User: The target is a bacterial phosphohistidine phosphatase.

Target sequence: MDLNLFLIRHAKSSWSNPNLSDFDRPLNKRGISNAPLMGQRIRKYGLHLEKIITSPAERAKETSKLIAKEINYEPQGIDLESDLYHASREVFIKILSKQQNKTVAMVGHNPGMQGFSFWLSSEPIINFPTCGVIHIYFSLDNWTQISKNSGKVIRFEYPRMFT

Starting minibinder: MEEFIQALRQAKNKDEILAPISEMIREYKPDGPEGRIMAQFIFNSFIDDFEDDQPPELVASIRSDFDAMLNA

Structure prediction before any mutation:
């Protein structure tokens, strides 16, 4: 079986309004331009994203919607998962283990997301910038079988590579 | 993590930015090489997202002071 995971860190967010909570911080101007750019990259990979699961934090939700548009994924089909808001590695494992789709994207936050990618891969990513996309492949039958070093990083791309 | 982010959102100057960073280093650095790696991950994640709203010279100064504190 071929399982594919896309780990996507939210795009650059705005720190300019101190009256907003962390949950409500929106994307900044660069984030708004970077998310569609990375969506176009994902479309070129030639894989059909069957499920997008995102932290409901504004910056992650906006990133997910902008990417979904570029890959022709229905935005109403995006799963908002409150547990992904600043999730630990263990929470990422729990959420992914419940998935039925073979090609899944998860949109969230560091340091937990970077820690999750490090746990999954035999070739760990040391620096995971905003709107970075890590594509991890698994030769497994289903997501309940994920374990330490069970995945292989196929690609790691981020906005500064293309700007 | 939430206390760290909240402190940074309320910071009005470099010293108030560095204070929570210093506390985070004090928490992780005693764990040896793994602790230093974690402190670096947390700092990189913050500064990458924060830098667009700041003067470049302030960001450079914060990066330099972080490196000095981590390696002290």
């Amino acid at each position: 079986m071929d399982l594919n995971l896309f780990l996507i860190r939210h795009a650059k967010s705005s720190w300019s309004n101190p009256n907003l909570s962390d949950f409500d911080r929106p994307l900044n101007k660069r984030g708004i331009s970077n998310a569609p750019l990375m969506g176009q990259r994902i479309r070129k990979y030639g894989l059909h994203l069957e499920k997008i699961i995102t932290s409901p934090a504004e910056r992650a939700k906006e990133t997910s919607k902008l990417i979904a548009k570029e890959i022709n994924y229905e935005p109403q089909g995006i799963d908002l998962e409150s547990d992904l808001y600043h999730a630990s590695r263990e929470v990422f494992i729990k959420i992914l283990s419940k998935q039925q789709n073979k090609t899944v994207a998860m949109v969230g936050h560091n340091p937990g997301m970077q820690g999750f990618s490090f746990w999954l891969s035999s070739e760990p990513i040391i620096n995971f910038p905003t709107c970075g996309v890590i594509h991890i492949y698994f030769s497994l039958d289903n997501w309940t079988q994920i374990s330490k070093n069970s995945g292989k990083v196929i690609r790691f791309e981020y906005p500064r590579m293309f700007t | 993590m939430e206390e760290f982010i909240q402190a940074l959102r309320q910071a009005k100057n470099k010293d108030e930015i560095l204070a929570p960073i210093s506390e985070m280093i004090r928490e992780y650095k005693p764990d040896g090489p793994e602790g230093r790696i974690m402190a670096q991950f947390i700092f990189n994640s913050f500064i990458d997202d924060f830098e667009d709203d700041q003067p470049p010279e302030l960001v450079a100064s914060i990066r330099s002071d972080f490196d000095a504190m981590l390696n002290a």

Every structure and binding outcome here comes from computation, with nothing measured.

What does D53I do to binding?

Model: It is predicted to weaken binding, so the starting design remains the reference. The binder's D53, in helix 3, lies against target W15 and hydrogen-bonds to its backbone. Isoleucine cannot make that side-chain bond, which may matter in this setting, though the candidate has no reliable pose to check.

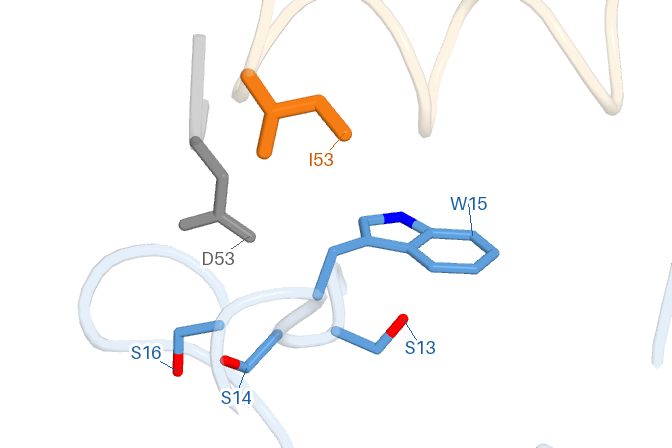
D53I near target S14, W15 and S16, with the old side chain gray, the new one orange and target residues blue. The close-ups each come from a single predicted structure, whose polar contacts are dashed; a bond that most other predictions lack is treated as absent in the text.

User: Give a verdict on M1F with D52E: tighter, looser, or the same binding?

Model: Looser, by prediction. The binder's N-terminal M1 rests on target P111, while its D52, in helix 3, touches target K12, hydrogen-bonds to N28 and forms a salt bridge with R30. Both side chains grow, the placement becomes uncertain, and either change could be responsible.

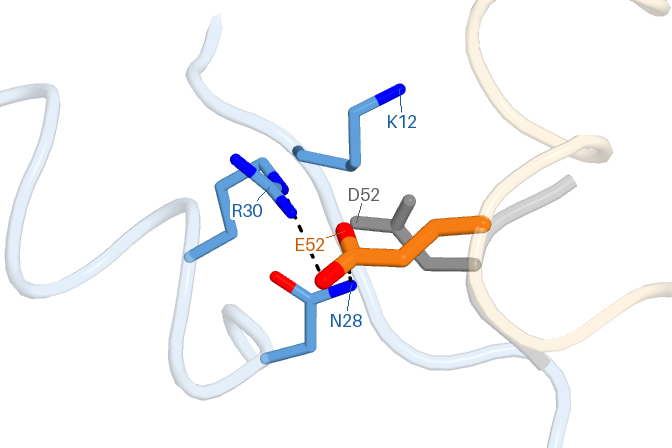
D52E beside target K12, N28 and R30.

User: Is complex formation favoured or disfavoured by L8W with D49A?

Model: Strongly disfavoured in the prediction, with no dependable pose. The binder's L8, in helix 1, only grazes target W15. Its D49, in helix 3, hydrogen-bonds to target S13 and W15 and pairs with R25. Alanine gives up that carboxylate chemistry, a plausible cause, although the bulky tryptophan may contribute.

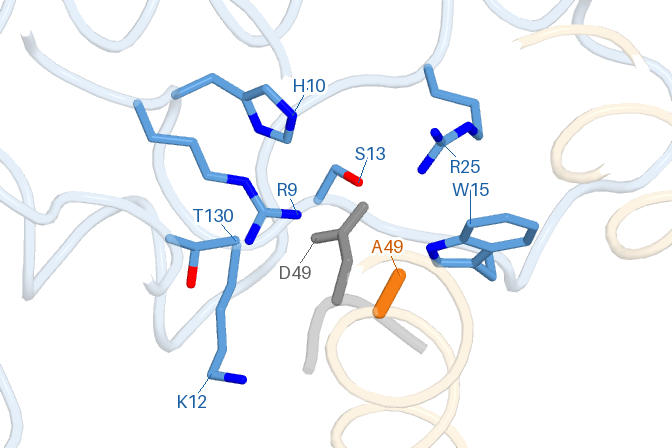
D49A, laid onto the earlier design's pose, among target S13, W15, R25 and T130.

User: What does D52E do on its own?

Model: It weakens predicted binding and leaves the binder's position unresolved. Glutamate keeps the charge but adds a methylene, so the contacts with target N28 and R30 may depend on aspartate's shorter reach.

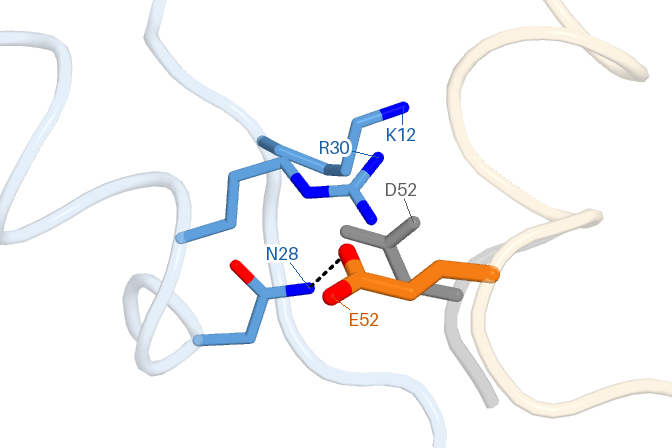
D52E with target K12, N28 and R30 around it.

User: What is the verdict on R9K with D52Y?

Model: Looser, as modelled. The binder's R9, in helix 1, lies along target W15, S21, D22 and the like-charged R25, and hydrogen-bonds to the backbone of N17 and L20. Lysine offers fewer hydrogen-bond donors, and tyrosine at binder position 52 cannot form a salt bridge with target R30. No trustworthy pose emerges, and the effects cannot be separated.

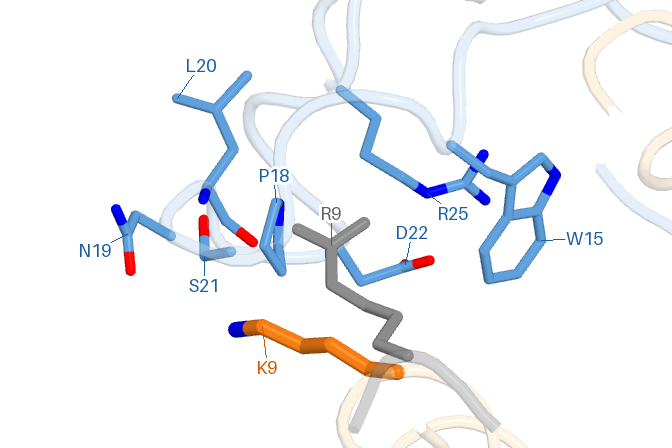
R9K near target W15, L20, S21, D22 and R25.

User: Does D48H favour or disfavour the complex?

Model: It is predicted to disfavour it. The binder's D48, in helix 3, forms salt bridges with target R9 and K12, touches P129 and hydrogen-bonds to T130. The candidate cannot be placed with confidence, but a larger, mostly neutral histidine probably suits this positive patch poorly.

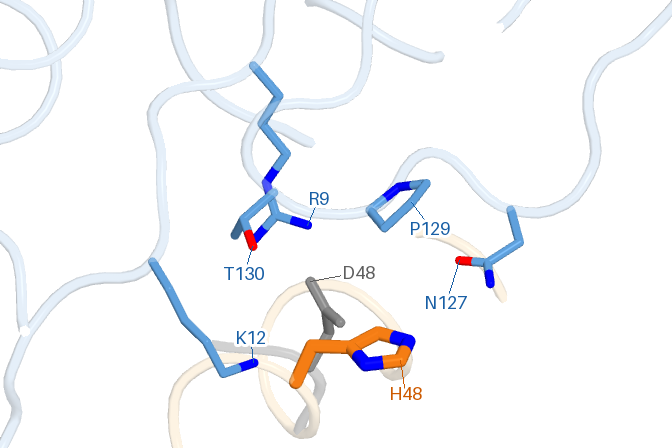
D48H among target R9, K12, P129 and T130.

User: What do F50Y and E51K do to binding?

Model: Together they weaken predicted binding, with no settled pose. In the binder's helix 3, F50 leans on target W15, and E51 forms salt bridges with target K12 and R160. Tyrosine keeps the ring, whereas lysine turns attraction into likely repulsion. That makes the charge reversal the likelier cause, though it is not isolated.

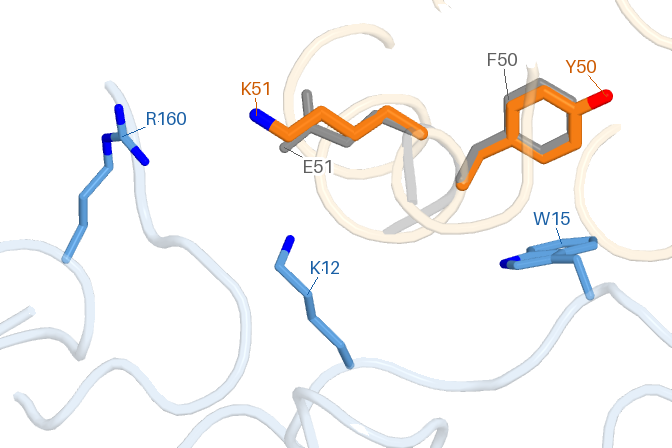
E51K and F50Y near target K12, W15 and R160.

User: Give a verdict on D48F.

Model: Much looser, by prediction, and the binder has no clear placement. Phenylalanine puts a large nonpolar ring where aspartate pairs with target R9 and K12. As with histidine, lost charge and added bulk could both count against it.

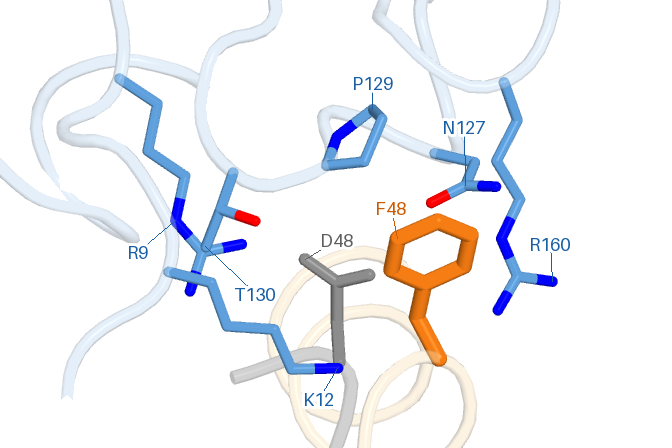
D48F beside target R9, K12, T130 and R160.

User: Is complex formation favoured by S45A with D53S?

Model: It is heavily disfavoured in the model. The binder's S45, in helix 3, hydrogen-bonds to target N110, and alanine lacks the hydroxyl for that. Serine at binder position 53 may be too short to keep contact with target W15. With no credible pose, the blame cannot be divided.

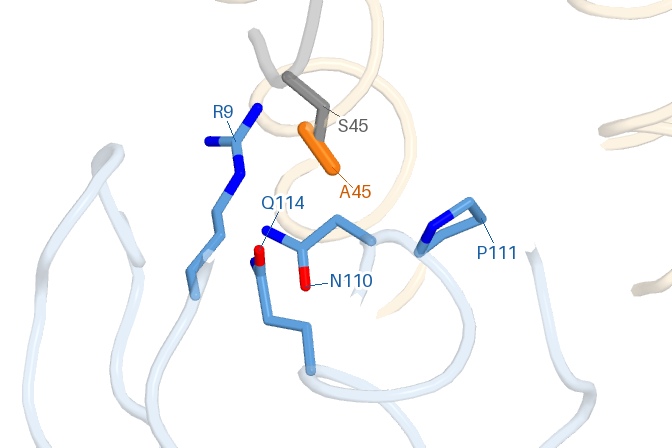
S45A near target R9, N110, P111 and Q114.

User: What does F41I do to binding?

Model: It strengthens predicted binding, and this candidate becomes the reference. The binder's F41, in helix 3, sits against target Q114 and I126. Isoleucine keeps Q114 and trades I126 for P111, which binder M38 now also reaches. A smaller, branched hydrophobic side chain may let the helix settle more snugly on the proline.

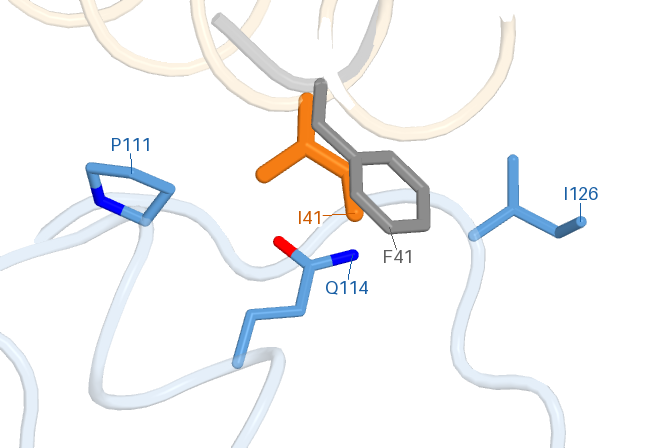
F41I with target P111, Q114 and I126.

User: D48N with D52Q: tighter, looser, or the same?

Model: Far looser, as computed, with no reliable pose. Both binder acids become neutral amides, which can hydrogen-bond but cannot keep the salt bridges from position 48 to target R9 and K12 or from position 52 to target R30. This suggests that polarity alone is not enough, without showing which loss matters more.

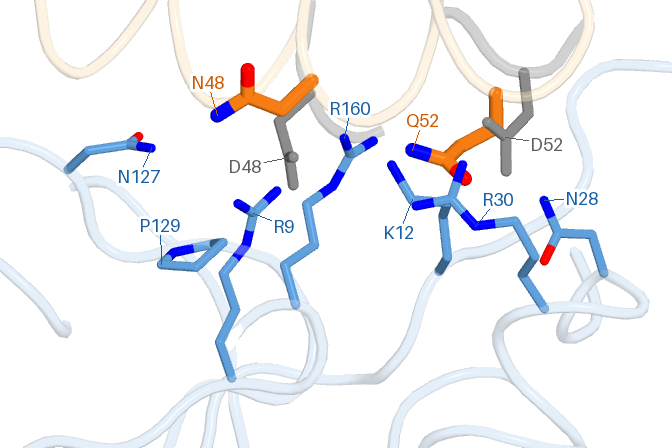
D48N and D52Q, laid onto the earlier design's pose, near target R9, K12, N28 and R30.

User: Is the complex favoured or disfavoured by D49E?

Model: Strongly disfavoured, by prediction. The binder's glutamate keeps the salt bridge to target R25 and adds one to target R9, but loses aspartate's hydrogen bonds to S13 and W15. The binder shifts: its E34 pairs with target K148 and its I37 meets F118 and I126, while its I5 leaves target D22 and its M38 leaves P111. The longer side chain seems to disturb a close fit, and the new contacts do not compensate.

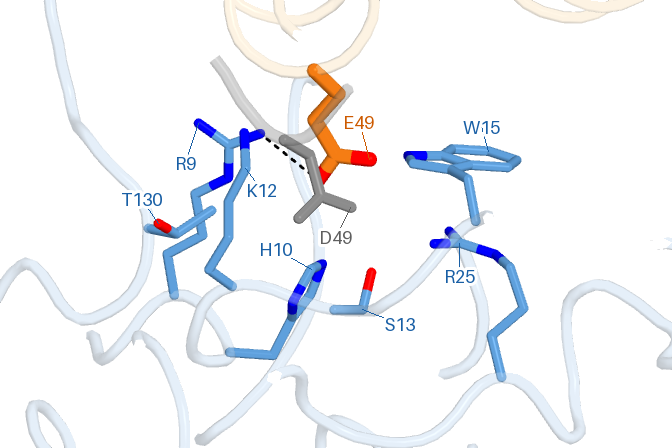
D49E among target R9, S13, W15 and R25.

User: What do I5Y and F50Y do to binding?

Model: They strengthen predicted binding, and both carry into the new reference. The binder's I5, in helix 1, touches target D22 and H86, and tyrosine keeps only H86, where ring-to-ring contact may help. Binder Y50 stays on target W15, and binder Q10 gains a hydrogen bond to the backbone of target P18. Neither change can take the credit alone.

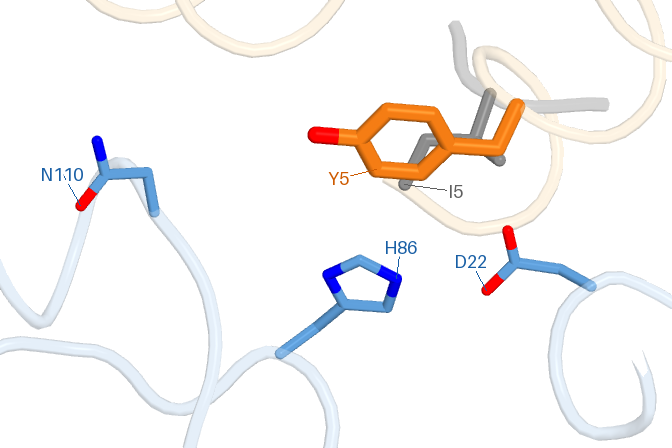
I5Y near target D22, H86 and N110.

User: Give a verdict on D48S with D53N.

Model: Much looser in the prediction, and the pose is uncertain. Serine removes the binder's charge facing target R9 and K12, while asparagine could in principle keep position 53's hydrogen bond to the backbone of target W15. Since histidine and phenylalanine each do harm at position 48, I suspect D48S more.

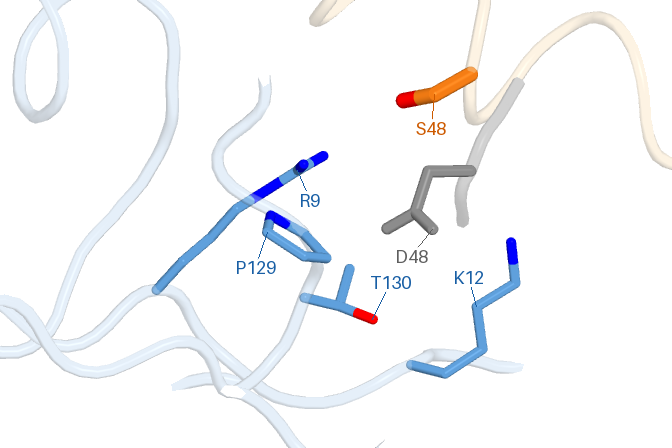
D48S beside target R9, K12, P129 and T130.

User: Do I41F and D49E together favour complex formation?

Model: They are predicted to disfavour it sharply, leaving no convincing pose. I41F undoes the binder's helpful change against target P111 and Q114, and D49E again lengthens the side chain that bonds to target S13 and W15. Each is the poorer choice in an earlier single comparison, so both probably contribute.

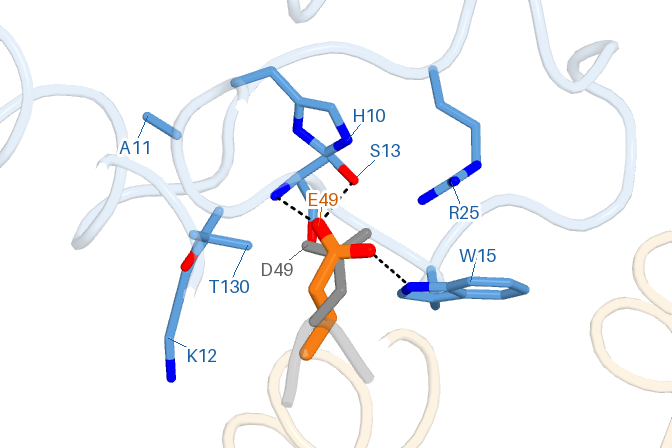
D49E with target S13, W15, R25 and T130.

User: What does I41Q do to binding?

Model: It greatly weakens predicted binding. Where the binder's isoleucine nestles against target P111 and Q114, glutamine only brushes these and F118. Binder S45 and Q10 also lose their hydrogen bonds to target N110 and P18, and binder D48 leaves target P129. Compact nonpolar packing here appears to steady the wider interface.

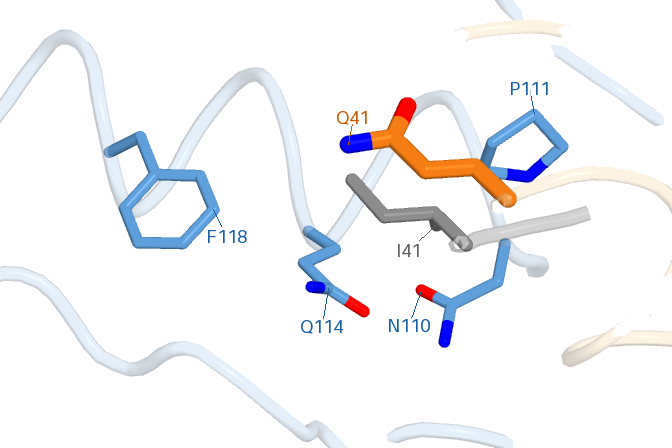
I41Q near target P111, Q114 and F118.

User: What is the verdict on D49M?

Model: Far looser, as modelled, with the binder's placement in doubt. Methionine is longer and uncharged, so it cannot reproduce aspartate's salt bridge to target R25 or its side-chain hydrogen bonds near target S13 and W15. Taken with alanine and glutamate, this suggests that both length and charge matter.

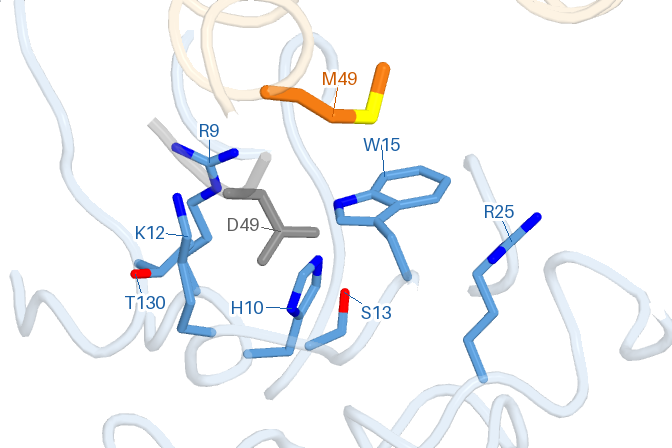
D49M among target S13, W15, R25 and T130.

User: Is complex formation favoured or disfavoured by P20V with D53I?

Model: Favoured, by prediction, and the candidate becomes the reference. Binder position 20, in helix 2, has no lasting target contact before or after, though replacing proline may regularise the helix. Binder I53 swaps the hydrogen bond to target W15 for nonpolar contact with it. The pose shifts: binder M1 and Y5 reach target P111, Y5 leaves target H86, and binder R9 gives up target L20 and S21 while forming a salt bridge with D22. D53I alone hurts the starting design, so its effect seems to depend on P20V, the earlier changes or the new pose.

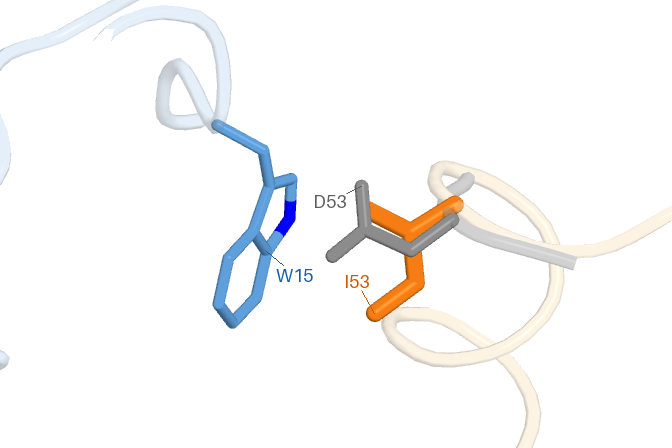
D53I beside target W15, with the old binder laid onto the new pose.

User: Which design is best overall, and what does this target want from a binder?

Model: The best carries I5Y, P20V, F41I, F50Y and D53I. It has a confidently modelled interface and is predicted to bind far better than the start.

Final sequence: MEEFYQALRQAKNKDEILAVISEMIREYKPDGPEGRIMAQIIFNSFIDDYEDIQPPELVASIRSDFDAMLNA

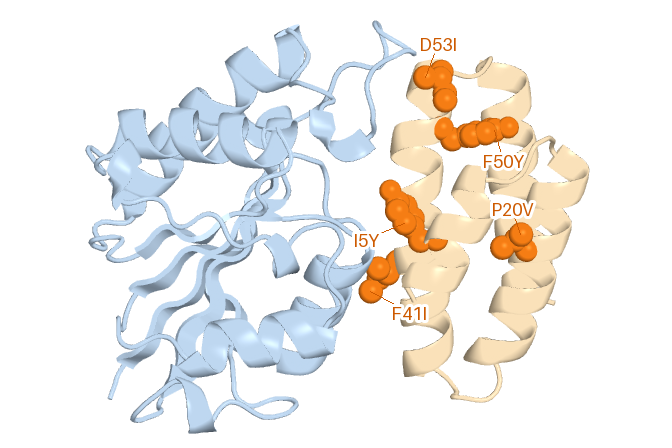
The whole final complex, with the target pale blue, the binder pale orange and side chains that differ from the start as orange spheres.

The predictions favour a helix 3 that combines nonpolar packing with short acidic side chains. Binder I41 suits target P111 and Q114 better than an aromatic ring or a polar amide. Around it, binder M1, Y5 and I42 cover target P111, while binder I37 and M38 meet target F118. Binder S45 hydrogen-bonds to target N110, and binder R9 and E34 pair with target D22 and K148, though these roles are not tested singly.

Aspartate is favoured at binder positions 48, 49 and 52. In the final pose, D48 pairs with target R9 and D52 with target K12, while D49, D52 and I53 lie against target W15. The earlier polar contacts of D49 are absent there, so its preference is inferred from previous poses, and isoleucine at 53 is supported only alongside the other changes.

The predictions argue against neutralising those aspartates, lengthening 49 or 52 even to glutamate, making 41 bulky or polar, and probably against placing a positive charge opposite target K12 and R160.